# Fitting a nanobody to a response regulator receiver domain

A surface that mixes charged and nonpolar groups poses a chemical problem: a binder gains by covering the nonpolar parts, but pays for any polar group it strips of water and leaves without a partner. The target here, a response regulator receiver domain-containing protein from Sphaerotilaceae, presents such a surface across helices, strands and loops.

Target sequence: MKVALIEDNALLRRLMVTRLQAEASITVVGQACSENAALSTIALCAPDVVLVDLGIDGGSGLGVIERLRAARFRGRILVLSAQDRAAYEPRVLSCGADGFYDKASDFDRLVDELGTLANSAWMAE

Starting nanobody: QLQLVESGGGLVQPGGSLRLSCEASGFTFSLNYMYWYRQAPGKQRELVAFITTFGRTNYADSVKGRFTISRDNAKNTVYLQMNSLRPEDTAIYYCVTDIYTRRGFQQYWGKGTPVTVSS

Folding the sequences together gives this model.
Amino acid sequence: MKVALIEDNALLRRLMVTRLQAEASITVVGQACSENAALSTIALCAPDVVLVDLGIDGGSGLGVIERLRAARFRGRILVLSAQDRAAYEPRVLSCGADGFYDKASDFDRLVDELGTLANSAWMAE
Amino acid sequence: QLQLVESGGGLVQPGGSLRLSCEASGFTFSLNYMYWYRQAPGKQRELVAFITTFGRTNYADSVKGRFTISRDNAKNTVYLQMNSLRPEDTAIYYCVTDIYTRRGFQQYWGKGTPVTVSS
């Protein structure tokens, strides 16, 4: 499973990449720290899944979602956010995101879910 | 062993209601998006509605306010409640999901359940 990570905090981005790549079925194919870099990176890397932190580039993570869907990106767009779920989940989904995950409490579950999805290809008849 | 089995289709008069069901097996249902598509005679397949793993829903403009998609992860089942049916809703209705493969996410289609809305 090819994953791109959009996160502007360099230390956090490194920790997330290390955790993602501990799953043998996941390859991080791209990283970006801003909205414009994200669109270029995703166009080049053609990921299956994009993980978007809403806090990038002054809170412009919603712009990444909208621009990816306008460009007809067909993969999954999953949001990682420290923002309040009740306030932001409806907004990210209406912009075209496929899920909302709490950055502090849901990241390990997100990685386990992606691993399960990636490994299901071996279980299909 | 991957299966999508639609049911609940049939003949109904205009203004009537039907509830479609799709029972899924052979994959982790709670981690997959579920879709309803339809194909009317002589027309292309069109997306009717979908529901995410978080339960967020999306509808085609032609069915908004009349149709409701829902899921029950404990039963591995997705539903389409169709109210205020019109002759234009006559189609074969398909349950669809995205399955991750070596080529990325690919759509897997059920066999469909026919719905006829006529007087």
């Amino acid at each position: 499973m090819k994953v791109a990570l959009i996160e502007d905090n360099a230390l956090l981005r490194r920790l997330m990449v290390t955790r993602l790549q501990a799953e043998a079925s996941i390859t991080v194919v791209g990283q970006a720290c801003s909205e414009n870099a994200a669109l270029s990176t995703i166009a080049l890397c053609a990921p299956d899944v994009v993980l978007v932190d809403l806090g990038i580039d002054g809170g412009s993570g919603l712009g990444v979602i909208e621009r990816l869907r306008a460009a007809r990106f067909r993969g999954r767009i999953l949001v990682l956010s420290a923002q309040d779920r009740a306030a932001y989940e409806p907004r990210v989904l209406s912009c075209g995101a496929d899920g909302f995950y709490d950055k502090a409490s849901d990241f390990d579950r997100l990685v386990d879910e992606l691993g399960t999805l990636a490994n299901s290809a071996w279980m299909a008849e | 062993q991957l299966q999508l089995v639609e049911s609940g289709g049939g003949l109904v008069q205009p203004g009537g209601s039907l509830r479609l069901s799709c029972e899924a097996s052979g994959f982790t249902f709670s981690l997959n998006y579920m879709y309803w598509y339809r194909q009317a005679p002589g027309k292309q397949r069109e997306l009717v509605a979908f529901i995410t793993t978080f339960g967020r829903t999306n509808y085609a403009d032609s069915v908004k306010g009349r149709f409701t998609i829902s899921r029950d992860n404990a039963k591995n089942t997705v539903y389409l409640q169709m109210n205020s049916l019109r002759p234009e809703d006559t189609a074969i209705y398909y349950c669809v999901t995205d399955i991750y493969t070596r080529r990325g996410f690919q759509q897997y289609w059920g066999k469909g359940t026919p719905v006829t809305v006529s007087s």

All structures and binding effects described here are computed estimates that await experimental testing. Residues are numbered sequentially along each chain, not by an antibody scheme. Each mutant is made from, and compared with, the best design so far, called the baseline.

## 1. R56→S

In the nanobody's CDR2, R56 rests against target L93. The swap to serine is predicted to impair binding. No reliable pose emerges, so lost packing from the long side chain is only a possible explanation.

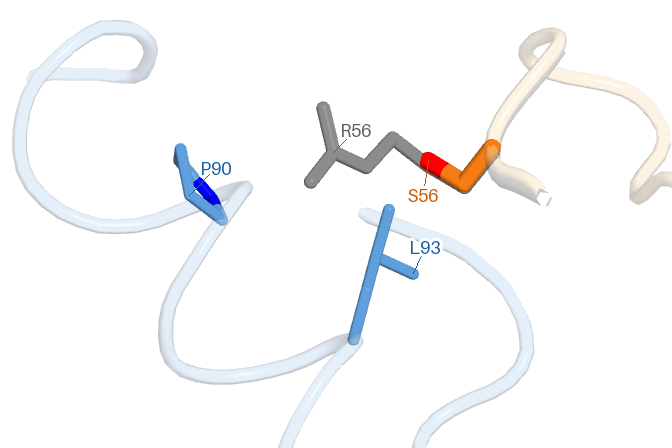
R56→S is overlaid on the earlier design's pose, with the old side chain gray, the new one orange, and target P90 and L93 blue. The close-ups each come from a single predicted structure, whose polar contacts are dashed; the discussion ignores those that don't recur across predictions.

## 2. F105→W

F105 in CDR3 lies against target D48 and R76. Tryptophan is predicted to be neutral, and phenylalanine stays. The larger ring keeps both partners and also reaches target M1 and L117, but the wider contact brings no evident benefit.

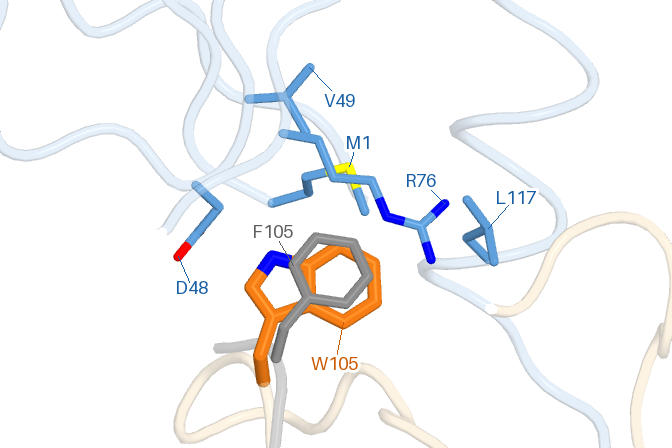
F105→W is shown with target M1, D48, V49, R76 and L117.

## 3. D98→R

The nanobody's D98, in CDR3, only grazes target R76. With its charge reversed, the modelled interaction gets weaker. The mutant cannot be placed with confidence, although repulsion from target R74 and R76 is a plausible cause.

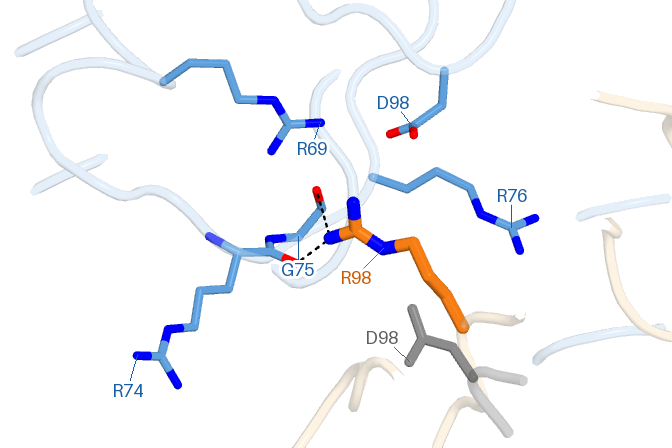
Nanobody D98→R is shown with target R69, R74, R76 and D98.

## 4. Y33→N

Y33 in CDR1 contacts target R76 and D98 and hydrogen-bonds to the latter's backbone. Asparagine is predicted to be beneficial, and this mutant becomes the baseline.

N33 itself only brushes target D98, but CDR2 changes partners. Nanobody R56 gains packing and a salt bridge with target E89, while nanobody F54 leaves target G99 and F100 and meets R109. Removing the bulky ring may let the neighbouring loop settle more favourably.

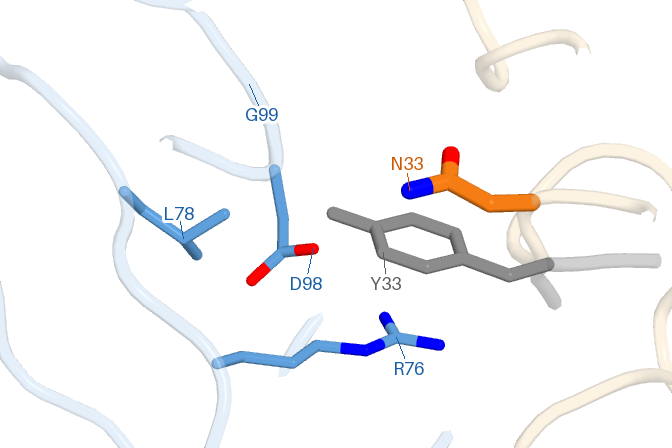
Y33→N is shown with target R76, L78, D98 and G99.

## 5. N58→Y

N58 in CDR2 has no steady target partner at this stage. The tyrosine mutant is inferior by the score and is set aside. Its ring does meet target S94, so the contacts alone do not explain the decline.

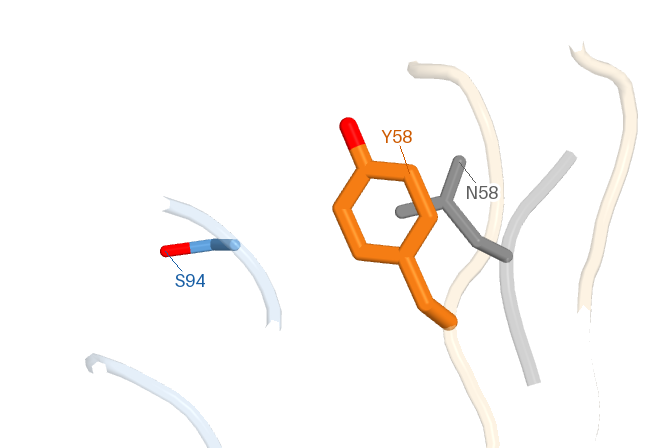
N58→Y is shown with target S94.

## 6. D98→Q

Nanobody D98 still makes only glancing contact with target R76. Glutamine is predicted to improve binding and joins Y33→N in the baseline. Q98 hydrogen-bonds to the backbone of target R74. A neutral amide probably suits this spot because it reaches farther than aspartate and can donate a hydrogen bond without bringing arginine's positive charge.

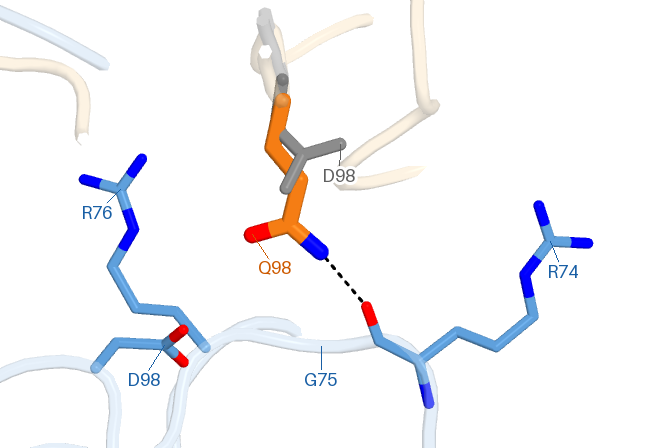
Nanobody D98→Q is shown with target R74, G75, R76 and D98.

## 7. N58→G

In the current baseline, nanobody N58 hydrogen-bonds to target S94. With glycine in its place, the modelled interaction gets much weaker. G58 makes no lasting target contact. Loss of the bond probably contributes, and glycine may also loosen the local backbone.

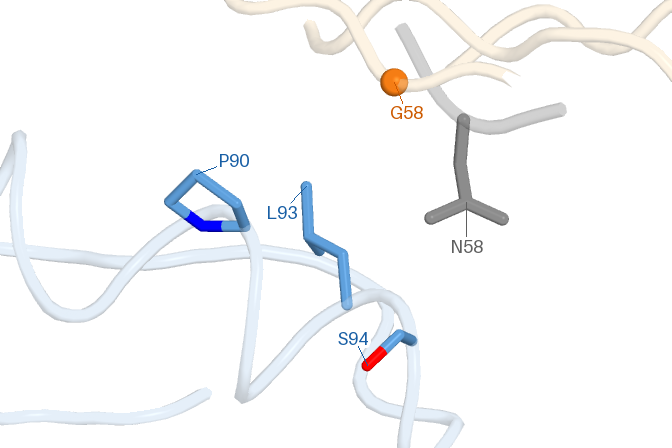
N58→G is shown with target P90, L93 and S94.

## 8. T53→R

T53 in CDR2 lightly touches target Y101. Arginine is predicted to be deleterious, so threonine stays. R53 forms a salt bridge with target E113 but also approaches the positive target R109. Repulsion and the cost of desolvating a charge may outweigh the new ion pair.

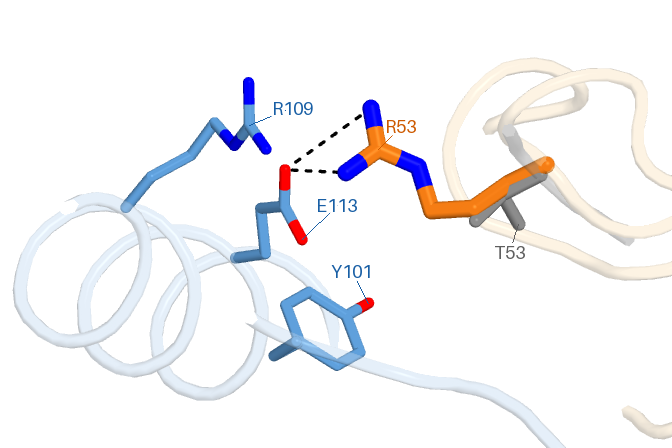
T53→R is shown with target Y101, R109 and E113.

## 9. Y100→V

Y100 in CDR3 nestles among target M1, D48, A118 and A121, hydrogen-bonding to D48 and the M1 backbone. Valine is predicted to impair binding severely. There is no dependable pose to inspect, but a short side chain without a hydroxyl presumably cannot reproduce this combination of packing and polar bonds.

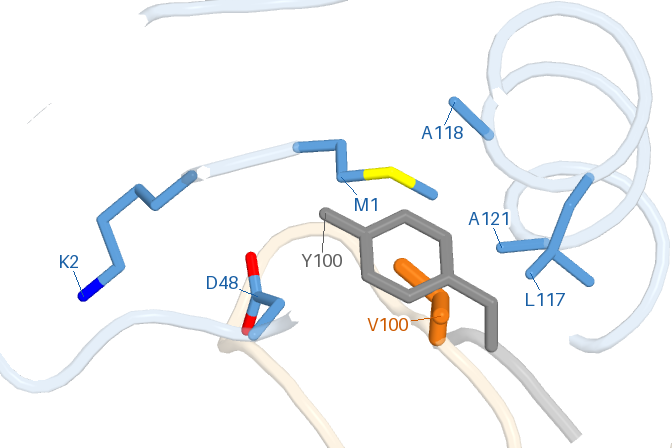
Y100→V is shown with target M1, D48, A118 and A121.

## 10. F105→W

Nanobody F105 now contacts target M1, D48, V49 and R76. On this baseline, the tryptophan mutant is far inferior by the score.

W105 hydrogen-bonds to the backbone of target D48 but loses V49, and the pose shifts. Nanobody L2, F54 and R56 gain contacts with target A124, G99 and the L93 backbone, respectively. Meanwhile, hydrogen bonds disappear between nanobody N32 and target R76, and from nanobody N33 and Y35 to target D98. The ring tolerated earlier now seems to fit only at the expense of this CDR1 network.

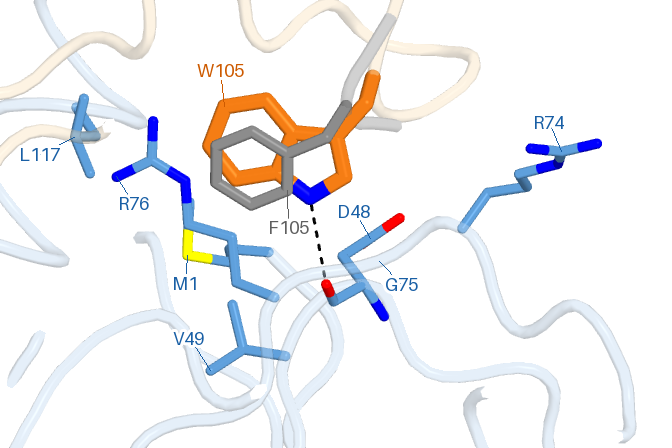
F105→W is shown with target M1, D48, V49 and R76.

## 11. L31→N

L31 in CDR1 lies against target E113, T116 and L117, while its backbone hydrogen-bonds to target R76. Asparagine is predicted to be strongly deleterious. N31 merely skims target R76, T116 and L117, and new packing between nanobody N58 and target L93 does not compensate. Since the old and new side chains are broadly similar in size, this helical patch probably needs leucine's nonpolar surface.

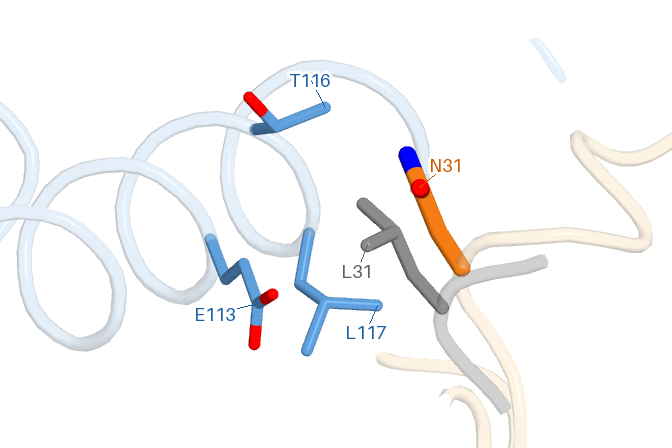
L31→N is shown with target E113, T116 and L117.

## 12. N32→Y

N32 in CDR1 hydrogen-bonds to target R76. With tyrosine, the modelled interaction gets much weaker.

Y32 trades that bond for contact with target L117, which nanobody Y100 and F105 now also touch, and nanobody N58 meets target L93. However, nanobody L31 loses its bond to target R76 and its contact with E113, and nanobody F105 leaves target M1. The added packing appears to be a poor exchange for the bonds holding R76.

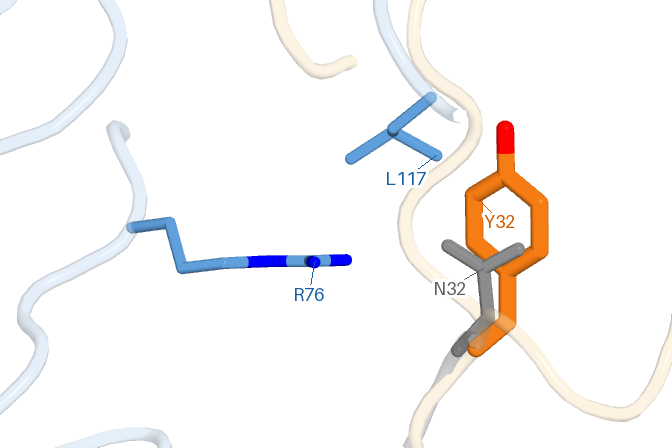
N32→Y is shown with target R76 and L117.

## 13. N58→R

Nanobody N58, the hydrogen-bond partner of target S94, is swapped for arginine. The mutant is far inferior by the score, and asparagine stays.

R58 still bonds to S94, but nanobody Y35 loses its hydrogen bond to target D98, and nanobody F50 leaves target L93. Together with the tyrosine and glycine mutants, this suggests that reaching S94 is not enough: a compact polar side chain may be needed to do so without disturbing other contacts.

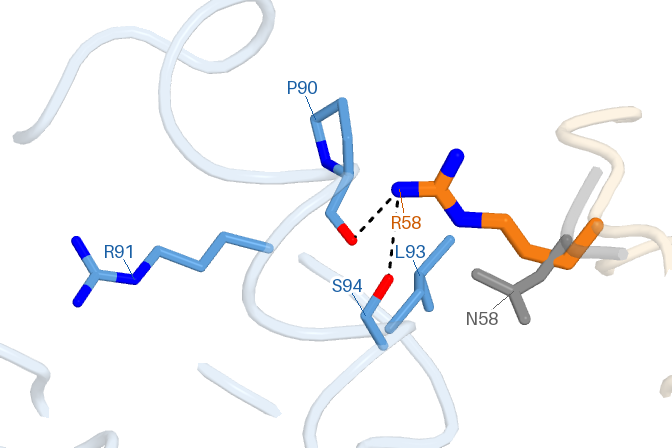
N58→R is shown with target P90, R91, L93 and S94.

## 14. R56→S

Nanobody R56 now lies against target E89 in a salt bridge, but also sits near the like charge of target R85. Here serine is predicted to improve binding, and the swap enters the baseline.

S56 hydrogen-bonds to E89, and nanobody R102 gains contact with target W122. Serine probably keeps a polar link while relieving repulsion. In the starting design, arginine instead rests on target L93, which may explain why the same swap has opposite outcomes.

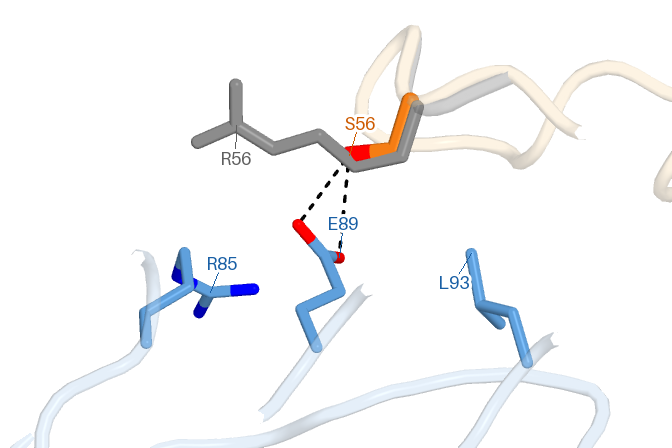
R56→S is shown with target R85, E89 and L93.

## 15. F54→Y

F54 in CDR2 contacts target Y101 and R109. The tyrosine mutant is superior by the score and becomes the baseline.

Y54 lies against target E89, G99 and Y101, and hydrogen-bonds to E89 and the backbone of target F100. Elsewhere, nanobody N58 gains contact with target L93, while nanobody R102 leaves target W122. The added hydroxyl likely anchors the ring through polar bonds while preserving aromatic packing.

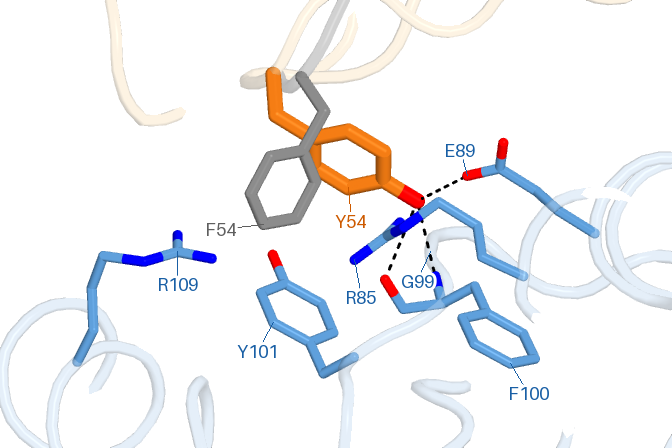
F54→Y is shown with target E89, G99, F100, Y101 and R109.

## The resulting design and the target's preferences

The best design overall is Y33→N/F54→Y/R56→S/D98→Q. It is far superior to the starting nanobody by the score, and its interface is predicted with confidence.

Final sequence: QLQLVESGGGLVQPGGSLRLSCEASGFTFSLNNMYWYRQAPGKQRELVAFITTYGSTNYADSVKGRFTISRDNAKNTVYLQMNSLRPEDTAIYYCVTQIYTRRGFQQYWGKGTPVTVSS

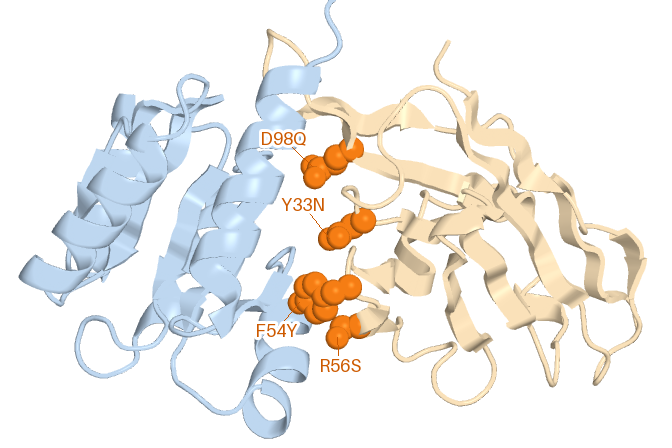
The whole final complex is shown with the target pale blue, the nanobody pale orange, and side chains that differ from the start as orange spheres.

For packing, the predictions favour a nonpolar leucine at nanobody position 31 against the target helix bearing L117, and phenylalanine at 105 beside target V49 and R76. They favour tyrosines at nanobody positions 54 and 100, where each ring can pack while bonding to a target carboxylate (E89 and D48, respectively) and the nearby backbone.

Around these anchors, they favour neutral polar side chains. Nanobody N32 pairs with target R76, N33 and Y35 with target D98, S56 with target E89, N58 with target S94, and Q98 with the backbone of target R74.

The predictions disfavour arginine near the target's own arginines, even when it makes a salt bridge. On the nanobody, they also argue against making position 31 polar, shortening 100, removing the side chain at 58, or adding bulk at 32, 58 or 105, where new contacts can cost hydrogen bonds elsewhere. These preferences depend on context, so a swap can merit another test once the surrounding interface has changed.